Designing a minibinder against a Patescibacteria nucleotidyltransferase domain

A phenylalanine stands out from one of the target's helices, and side chains from two binder helices gather around its ring. The target is a polymerase beta nucleotidyltransferase domain-containing protein from the Patescibacteria group, possibly shown here as just one domain, and the binder has 82 residues. All structures and binding effects are computed, not measured, and they may be mistaken.

Target sequence: MKKISKAKIKEIAEKYDINTVYLFGSQAIGDIHENSDYDFAAQFSENIKENKYFDLKLKIMSDIMRLVKSDKVDLVILNEQKSPLALKYRIIKDGKVLFVDDDIKRSRMETRIMSFYFDRQAHLQSLGLASV

Starting binder: MNKKNKKLLKKKKKAFKKIKKLAKKSSNPEMKEFVGEALEFFAKQLKEVKKIKKISEEDMEELLKDQLAFLESIERVVKKNI

That phenylalanine is the target's F118, and M114 lies one helical turn away. Further along the site are the target's R112, R108, R106, I104 and D103, with Y89, I92 and K93 on a neighbouring helix. The binder meets this surface with helix 2, helix 3 and the loop between them. Every edit is to the binder, and each mutant is built from the running best and compared with it. We begin with the starting design in that role.

1. Do I52N and E62K together reduce the binder's predicted affinity? Yes, it seems to fall sharply. In the starting design, loop residue I52 rests on the target's D103 and I104, while E62 on helix 3 forms a salt bridge with the target's R108. The mutant cannot be placed on the target with confidence, so its contacts are unknown. Asparagine offers less nonpolar surface than isoleucine, and lysine brings a positive charge toward an arginine. Either could be responsible, and we keep neither.

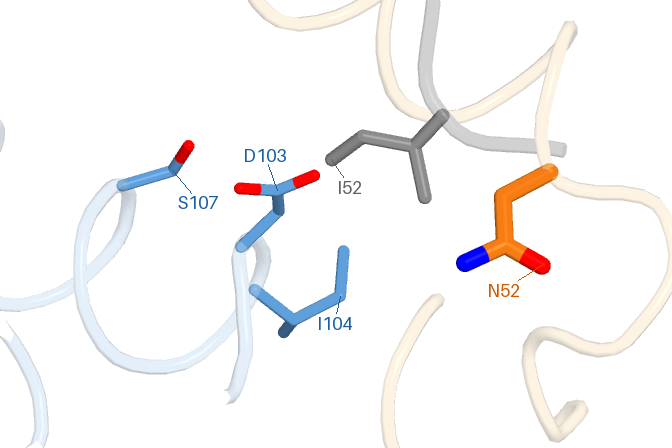
The I52N edit near target D103, I104 and S107, with the old side chain gray, the new one orange and the target's residues blue. Here and below, any dashes link polar atoms that lie close in one sampled model; the text counts only contacts that most of the models share.

2. How would F70Y change the interaction with the target? It is predicted to weaken it greatly. F70, on helix 3, lies against the target's M114, S115 and F118, and with tyrosine there the model finds no reliable binding arrangement. The only addition is a hydroxyl group. We can infer that this largely nonpolar spot lacks either the room for it or a hydrogen-bond partner to repay its loss of water. F70 stays.

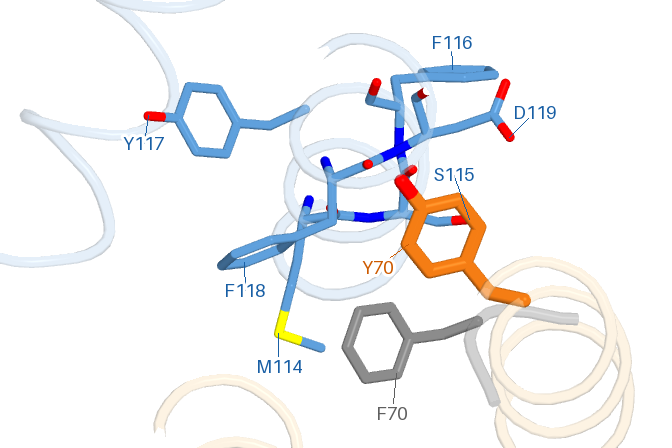
F70Y, laid onto the earlier design's pose, beside target M114, S115, F118 and D119.

3. Is the combination F41M, K44D and F70I favourable or unfavourable for binding? Strongly unfavourable, by prediction. On helix 2, F41 covers the target's Y89, I92, K93 and M114, and K44 hydrogen-bonds to the backbone of the target's K93. The mutant removes the rings at 41 and 70 together, and aspartate cannot donate a hydrogen bond as lysine does. With no dependable model of the complex, we cannot divide the blame. All three edits are dropped.

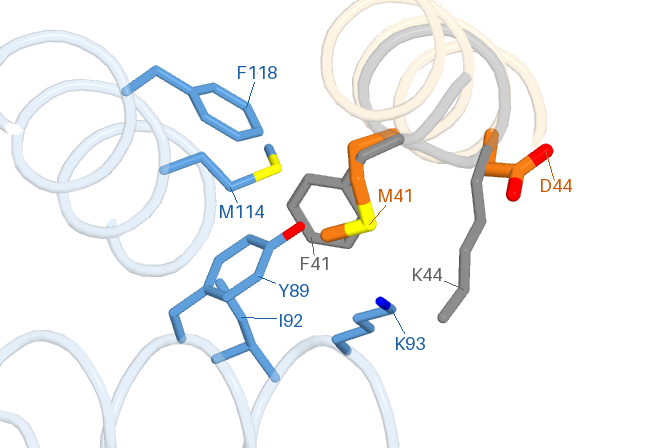
F41M and K44D with target Y89, I92, K93, M114 and F118.

4. Does the mutant with A38F and V77L enhance binding? No, computed binding is much reduced. A38 on helix 2 sits against the target's F118, and V77 on helix 3 against its A122. Both replacements are larger, and the mutant's position on the target becomes uncertain. Crowding is a plausible cause, especially where a whole ring replaces a methyl group already touching the target. The running best is unchanged.

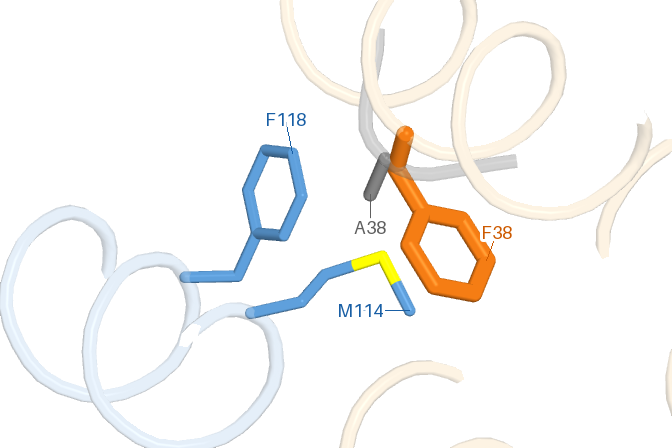
A38F next to target M114 and F118.

5. With E62D and S73N, in which direction does binding move? Downward: it is predicted to deteriorate. Before the edits, E62 pairs with the target's R108, and S73 on helix 3 hydrogen-bonds to its D119. Aspartate keeps the charge and asparagine can still form hydrogen bonds, yet no trustworthy complex emerges. The contacts leave this loss unexplained, and the pair is set aside.

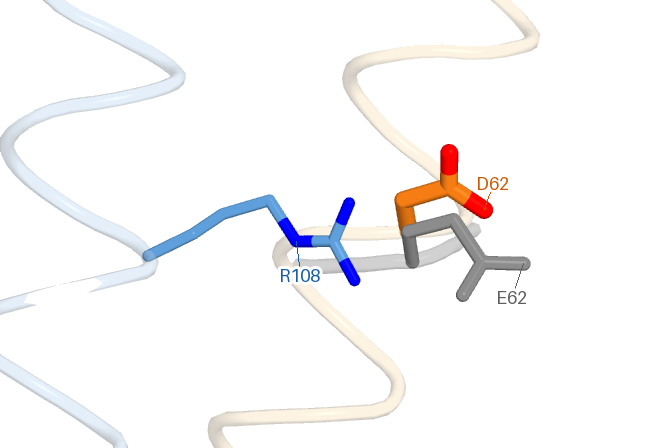
E62D and target R108.

6. After I55W, E62Q and I74F, how well does the binder bind? Probably about as well as before, the model suggests. W55 in the loop still touches the target's I104, and F74 on helix 3 still touches its F118. Q62 lies along the target's R108 but gives up the salt bridge. Elsewhere, the binder's Q45 gains a hydrogen bond to the target's T111 and its M60 reaches I104, while its F41 leaves Y89, I92 and K93. Gains and losses may cancel, and the salt bridge from 62 appears dispensable in this setting. The starting design remains the running best.

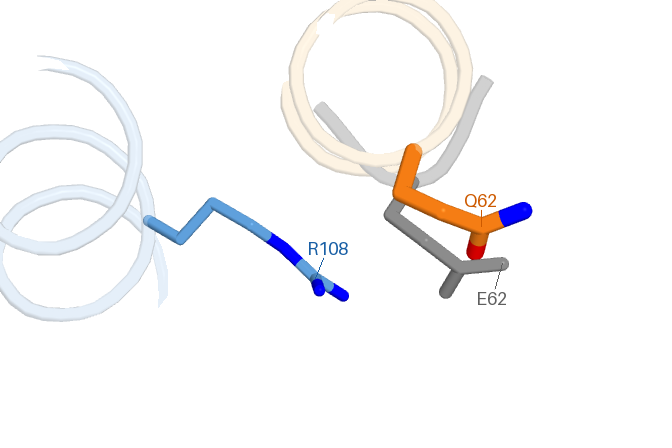
E62Q and target R108.

7. Do N28I, V49L and D66H lower the predicted affinity? Yes, it seems to decrease. N28, in a loop, has no lasting contact with the target, and V49 on helix 2 only grazes the target's S107. D66 on helix 3, however, forms salt bridges with the target's R108 and R112. Histidine lacks that negative charge, which makes it the natural suspect, although the edits come together and the mutant's placement is unreliable. None is carried forward.

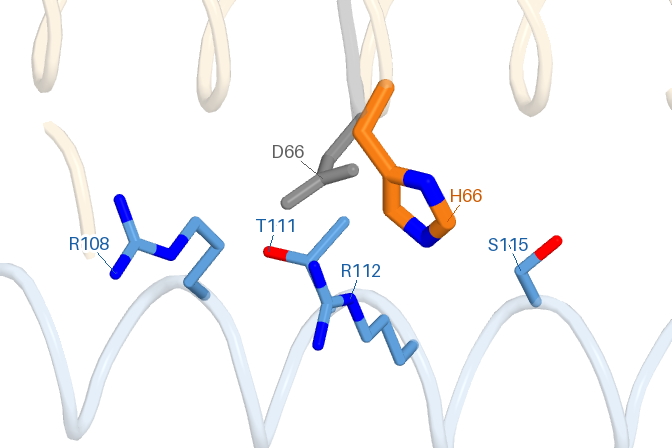
D66H among target R108, T111, R112 and S115.

8. How would E48I change the interaction? It is predicted to strengthen it greatly. E48 on helix 2 forms a salt bridge with the target's R106, whereas I48 packs against both R106 and D103. Why might giving up a salt bridge help? Exposed charge pairs often earn little in water, and charged side chains have carbon stems that a nonpolar group can cover. The edit also removes an acid from near the target's acidic D103. The binder's F41 shifts from the target's Y89 and K93 toward E110, and its K44 gains a hydrogen bond to the backbone of I92, though it comes close to the like-charged R106. This single edit earns the credit, and the mutant becomes the running best.

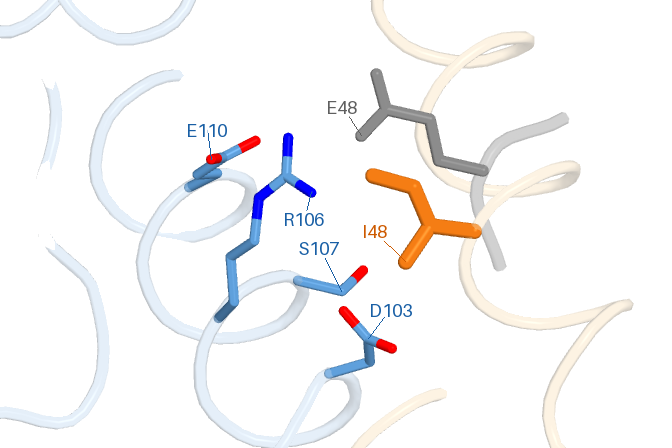
E48I with target D103, R106, S107 and E110.

9. Are S73N and K80L favourable or unfavourable for binding? Favourable, according to the prediction. N73 hydrogen-bonds to the target's S115, where serine bonded to D119. Position 80, late in helix 3, makes no persistent target contact as either lysine or leucine. The binder's E30 also gains a hydrogen bond to the target's Q125, and its Q45 settles against S107. The longer amide at 73 may help, but so may leucine's liking for helices. S73N was also part of the losing fifth mutant, so we cannot call it helpful by itself. Both edits join the running best.

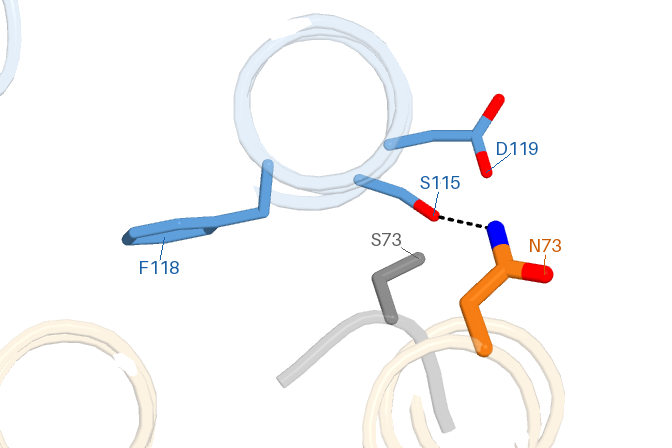
S73N beside target S115, F118 and D119.

10. Does the mutant with I52D and E62D enhance binding? No, modelled binding drops steeply. D62 keeps the packing and salt bridge with the target's R108. D52, by contrast, loses isoleucine's packing on the target's D103 and I104 and puts a negative charge near D103. Helix 2 rearranges as well, with the binder's E37 and A38 leaving the target's F118. Repulsion and lost packing at 52 are the likelier cause, in keeping with the first mutant, which also made this position polar. We discard both edits.

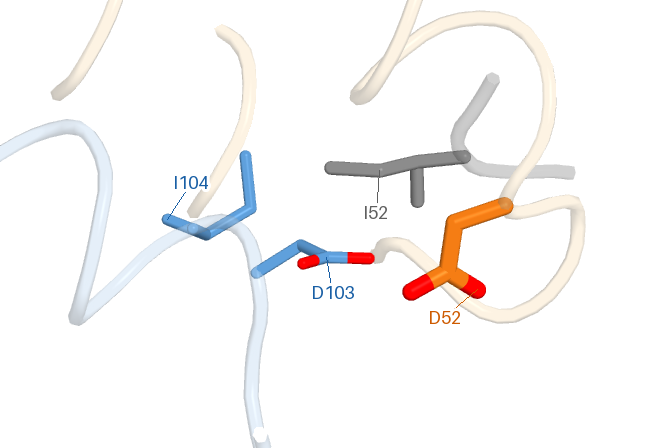
I52D near target D103 and I104.

11. With L9K, E30K and I48E, which way does binding go? Downward, and by a wide predicted margin. Position 9 on helix 1 stays clear of the target. K30 on helix 2 only brushes the target's Q125, to which glutamate was hydrogen-bonded. E48 recovers its salt bridge with R106 at the expense of isoleucine's packing, and the binder's Q45 loses its hold on the target's S107. Since this reverses the eighth mutant's edit, position 48 probably accounts for much of the loss. The running best stands.

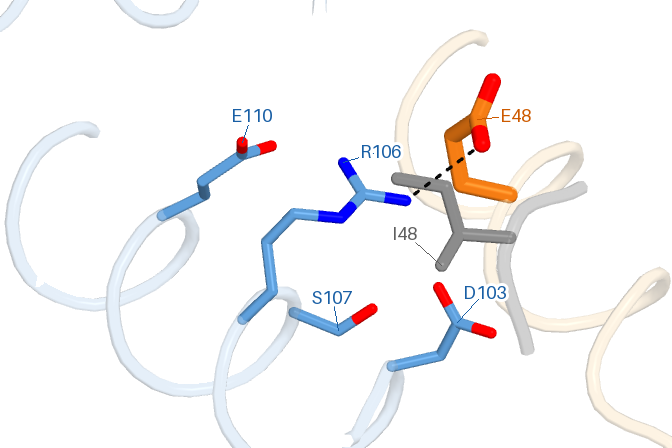
I48E with target D103, R106, S107 and E110.

12. After S27K, E62D and L63A, how well does the binder bind? It is expected to bind less well than before. Loop position 27 has no regular target contact either way, and D62 again preserves the salt bridge with the target's R108. L63 on helix 3 by now only skims the target's S107 and R108, and alanine just grazes I104. The binder's E30 loses its bond to Q125 and its D66 stops packing on R112, while its K44 gains a salt bridge with E110. These changes offer no clear explanation, though leucine may support the binder's own fold. The edits are not kept.

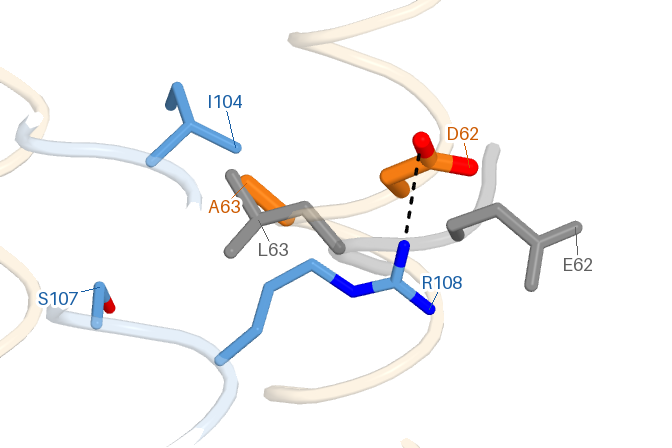
E62D and L63A with target I104, S107 and R108.

13. Do E62N and F70H reduce the predicted affinity? Yes, it seems to decrease a great deal. In the running best, F70 is surrounded by the target's T111, M114, S115 and F118, and E62 still pairs with R108. The mutant yields no convincing complex. A neutral amide at 62 was tolerated in the sixth mutant, albeit a longer one, so suspicion falls more on histidine, which like tyrosine brings polar atoms to position 70. Neither edit survives.

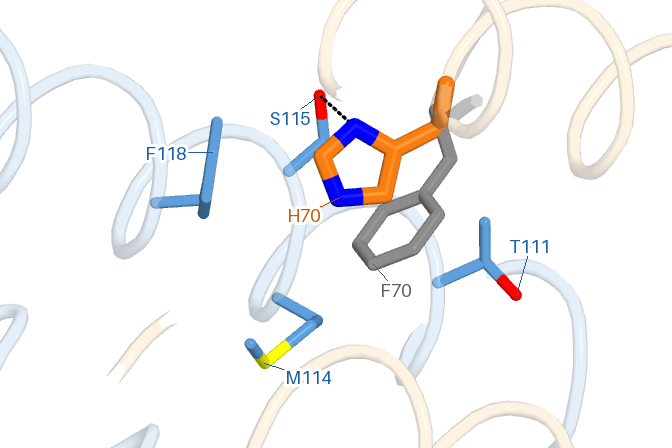
F70H among target T111, M114, S115 and F118.

14. How would I55V and D66G change the interaction? The model says they would weaken it severely. V55 still rests on the target's I104. G66 forfeits aspartate's salt bridges with R108 and R112 and makes only a glancing contact with T111, and the binder's N73 loses its hydrogen bond to S115. Glycine also tends to destabilise helices, so position 66 is the more probable source of trouble. The running best is retained.

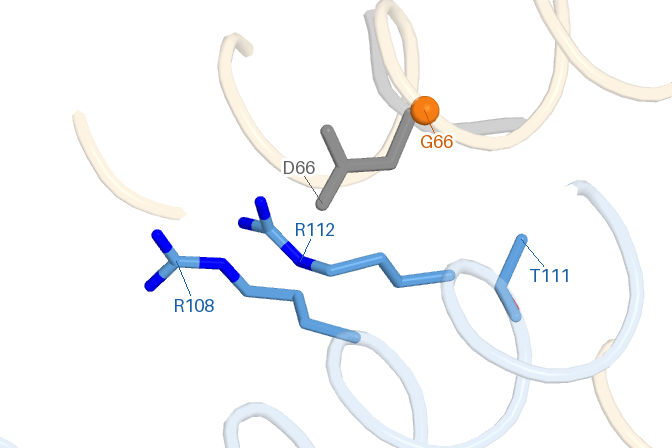
D66G near target R108, T111 and R112.

15. Is pairing D66E with F70S favourable or unfavourable? The computed effect is very unfavourable. Glutamate preserves the charge that faces the target's R108 and R112, though it extends further. Serine replaces the ring against M114 and F118 with a small polar group. The model cannot settle on a bound arrangement. Lost nonpolar contact at 70 could well explain that, but we cannot clear the longer acid at 66. Both edits are left behind.

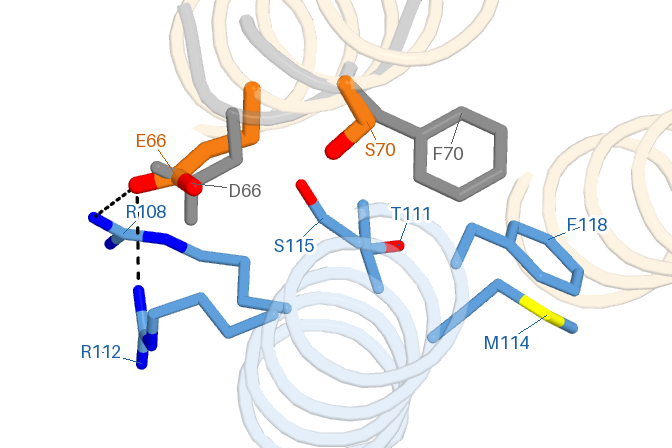
D66E and F70S with target R108, T111, R112, M114, S115 and F118.

16. Does the mutant with E62K and L63F enhance binding? No, predicted binding is far weaker. K62 still lies against the target's R108, but like charges now meet where there was a salt bridge. The binder's neighbouring D66 also loses its packing and salt bridge with R112, and F63 does no more than brush S107. The binder's K44 gains a salt bridge with E110, evidently too little to compensate. Repulsion at 62 would fit both this mutant and the first, although neither isolates it. We keep the running best.

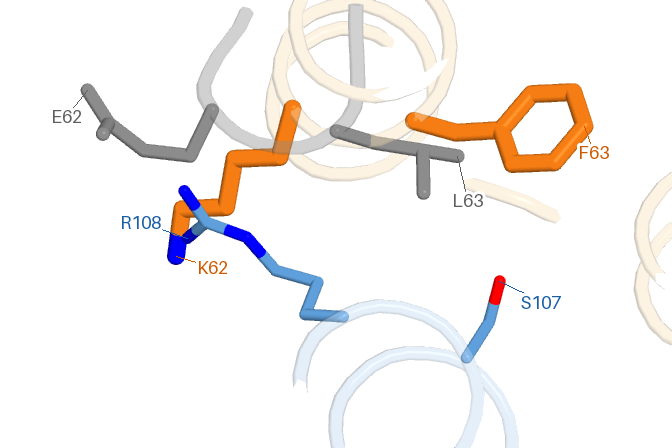
E62K and L63F beside target S107 and R108.

17. With E37D, K54N and F70L, in which direction does binding move? Upward: it is predicted to improve. On helix 2, E37 hydrogen-bonds to the target's Y89 and touches F118, whereas D37 packs against K93 and forms a salt bridge with it. Loop position 54 stays out of steady contact. L70 meets the same target residues as the ring did: T111, M114, S115 and F118. The binder's K44 gains a salt bridge with E110 and its L63 settles on S107 and R108, while its E30, F34 and A38 lose contact with Q125, A122 and F118 respectively. No single edit can claim the gain, but position 70 evidently need not be aromatic. All three enter the running best.

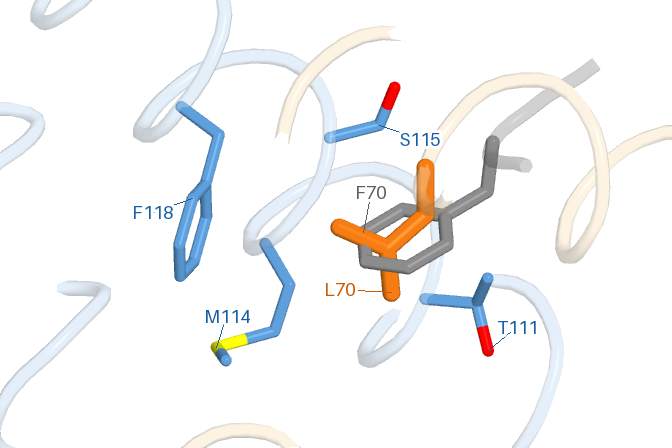
F70L among target T111, M114, S115 and F118.

This mutant is the best design overall. It carries E37D, E48I, K54N, F70L, S73N and K80L, and is predicted to bind far better than the starting design, with a confidently modelled interface.

Final binder: MNKKNKKLLKKKKKAFKKIKKLAKKSSNPEMKEFVGDALEFFAKQLKIVKKIKNISEEDMEELLKDQLALLENIERVVKLNI

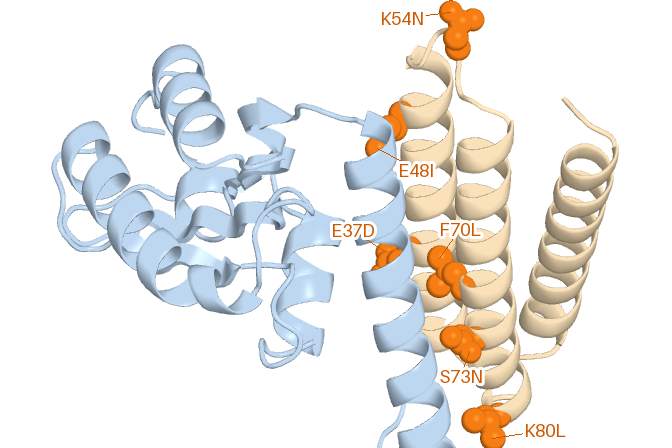
The whole final complex, with the target pale blue, the binder pale orange and the side chains that differ from the start as orange spheres.

So what does this target want from a binder? The predictions favour nonpolar cover over its M114 and F118, supplied by the binder's F34, F41, L70 and I74. Position 70 accepts phenylalanine or leucine. Tyrosine there is predicted to hurt badly on its own, and histidine, serine and even isoleucine appear only in losing combinations. Added bulk at 38 and 77 together also fares poorly.

Around the target's D103, I104 and R106, the predictions favour nonpolar side chains at binder positions 48, 52 and 55. Isoleucine at 48 is the one gain traced to a single edit, and acids at 48 or 52 are best avoided. Opposite the target's R108 and R112 they favour acids: aspartate at 66 and, less strictly, glutamate at 62. Lysine at 62 appears only in heavy losses, and aspartate there always accompanies a decline, even when it keeps the salt bridge.

Polar contacts complete the modelled interface, though none is tested alone. The binder's D37 pairs with the target's K93, K44 with E110 and R76 with D119, while Q45 hydrogen-bonds to S107 and E110, and N73 to S115. At the far end, the binder's V77 and L80 rest on the target's A122, and N81 bonds to Q125. The predictions favour keeping this rim, with opposite charges matched, around well-fitted nonpolar contacts.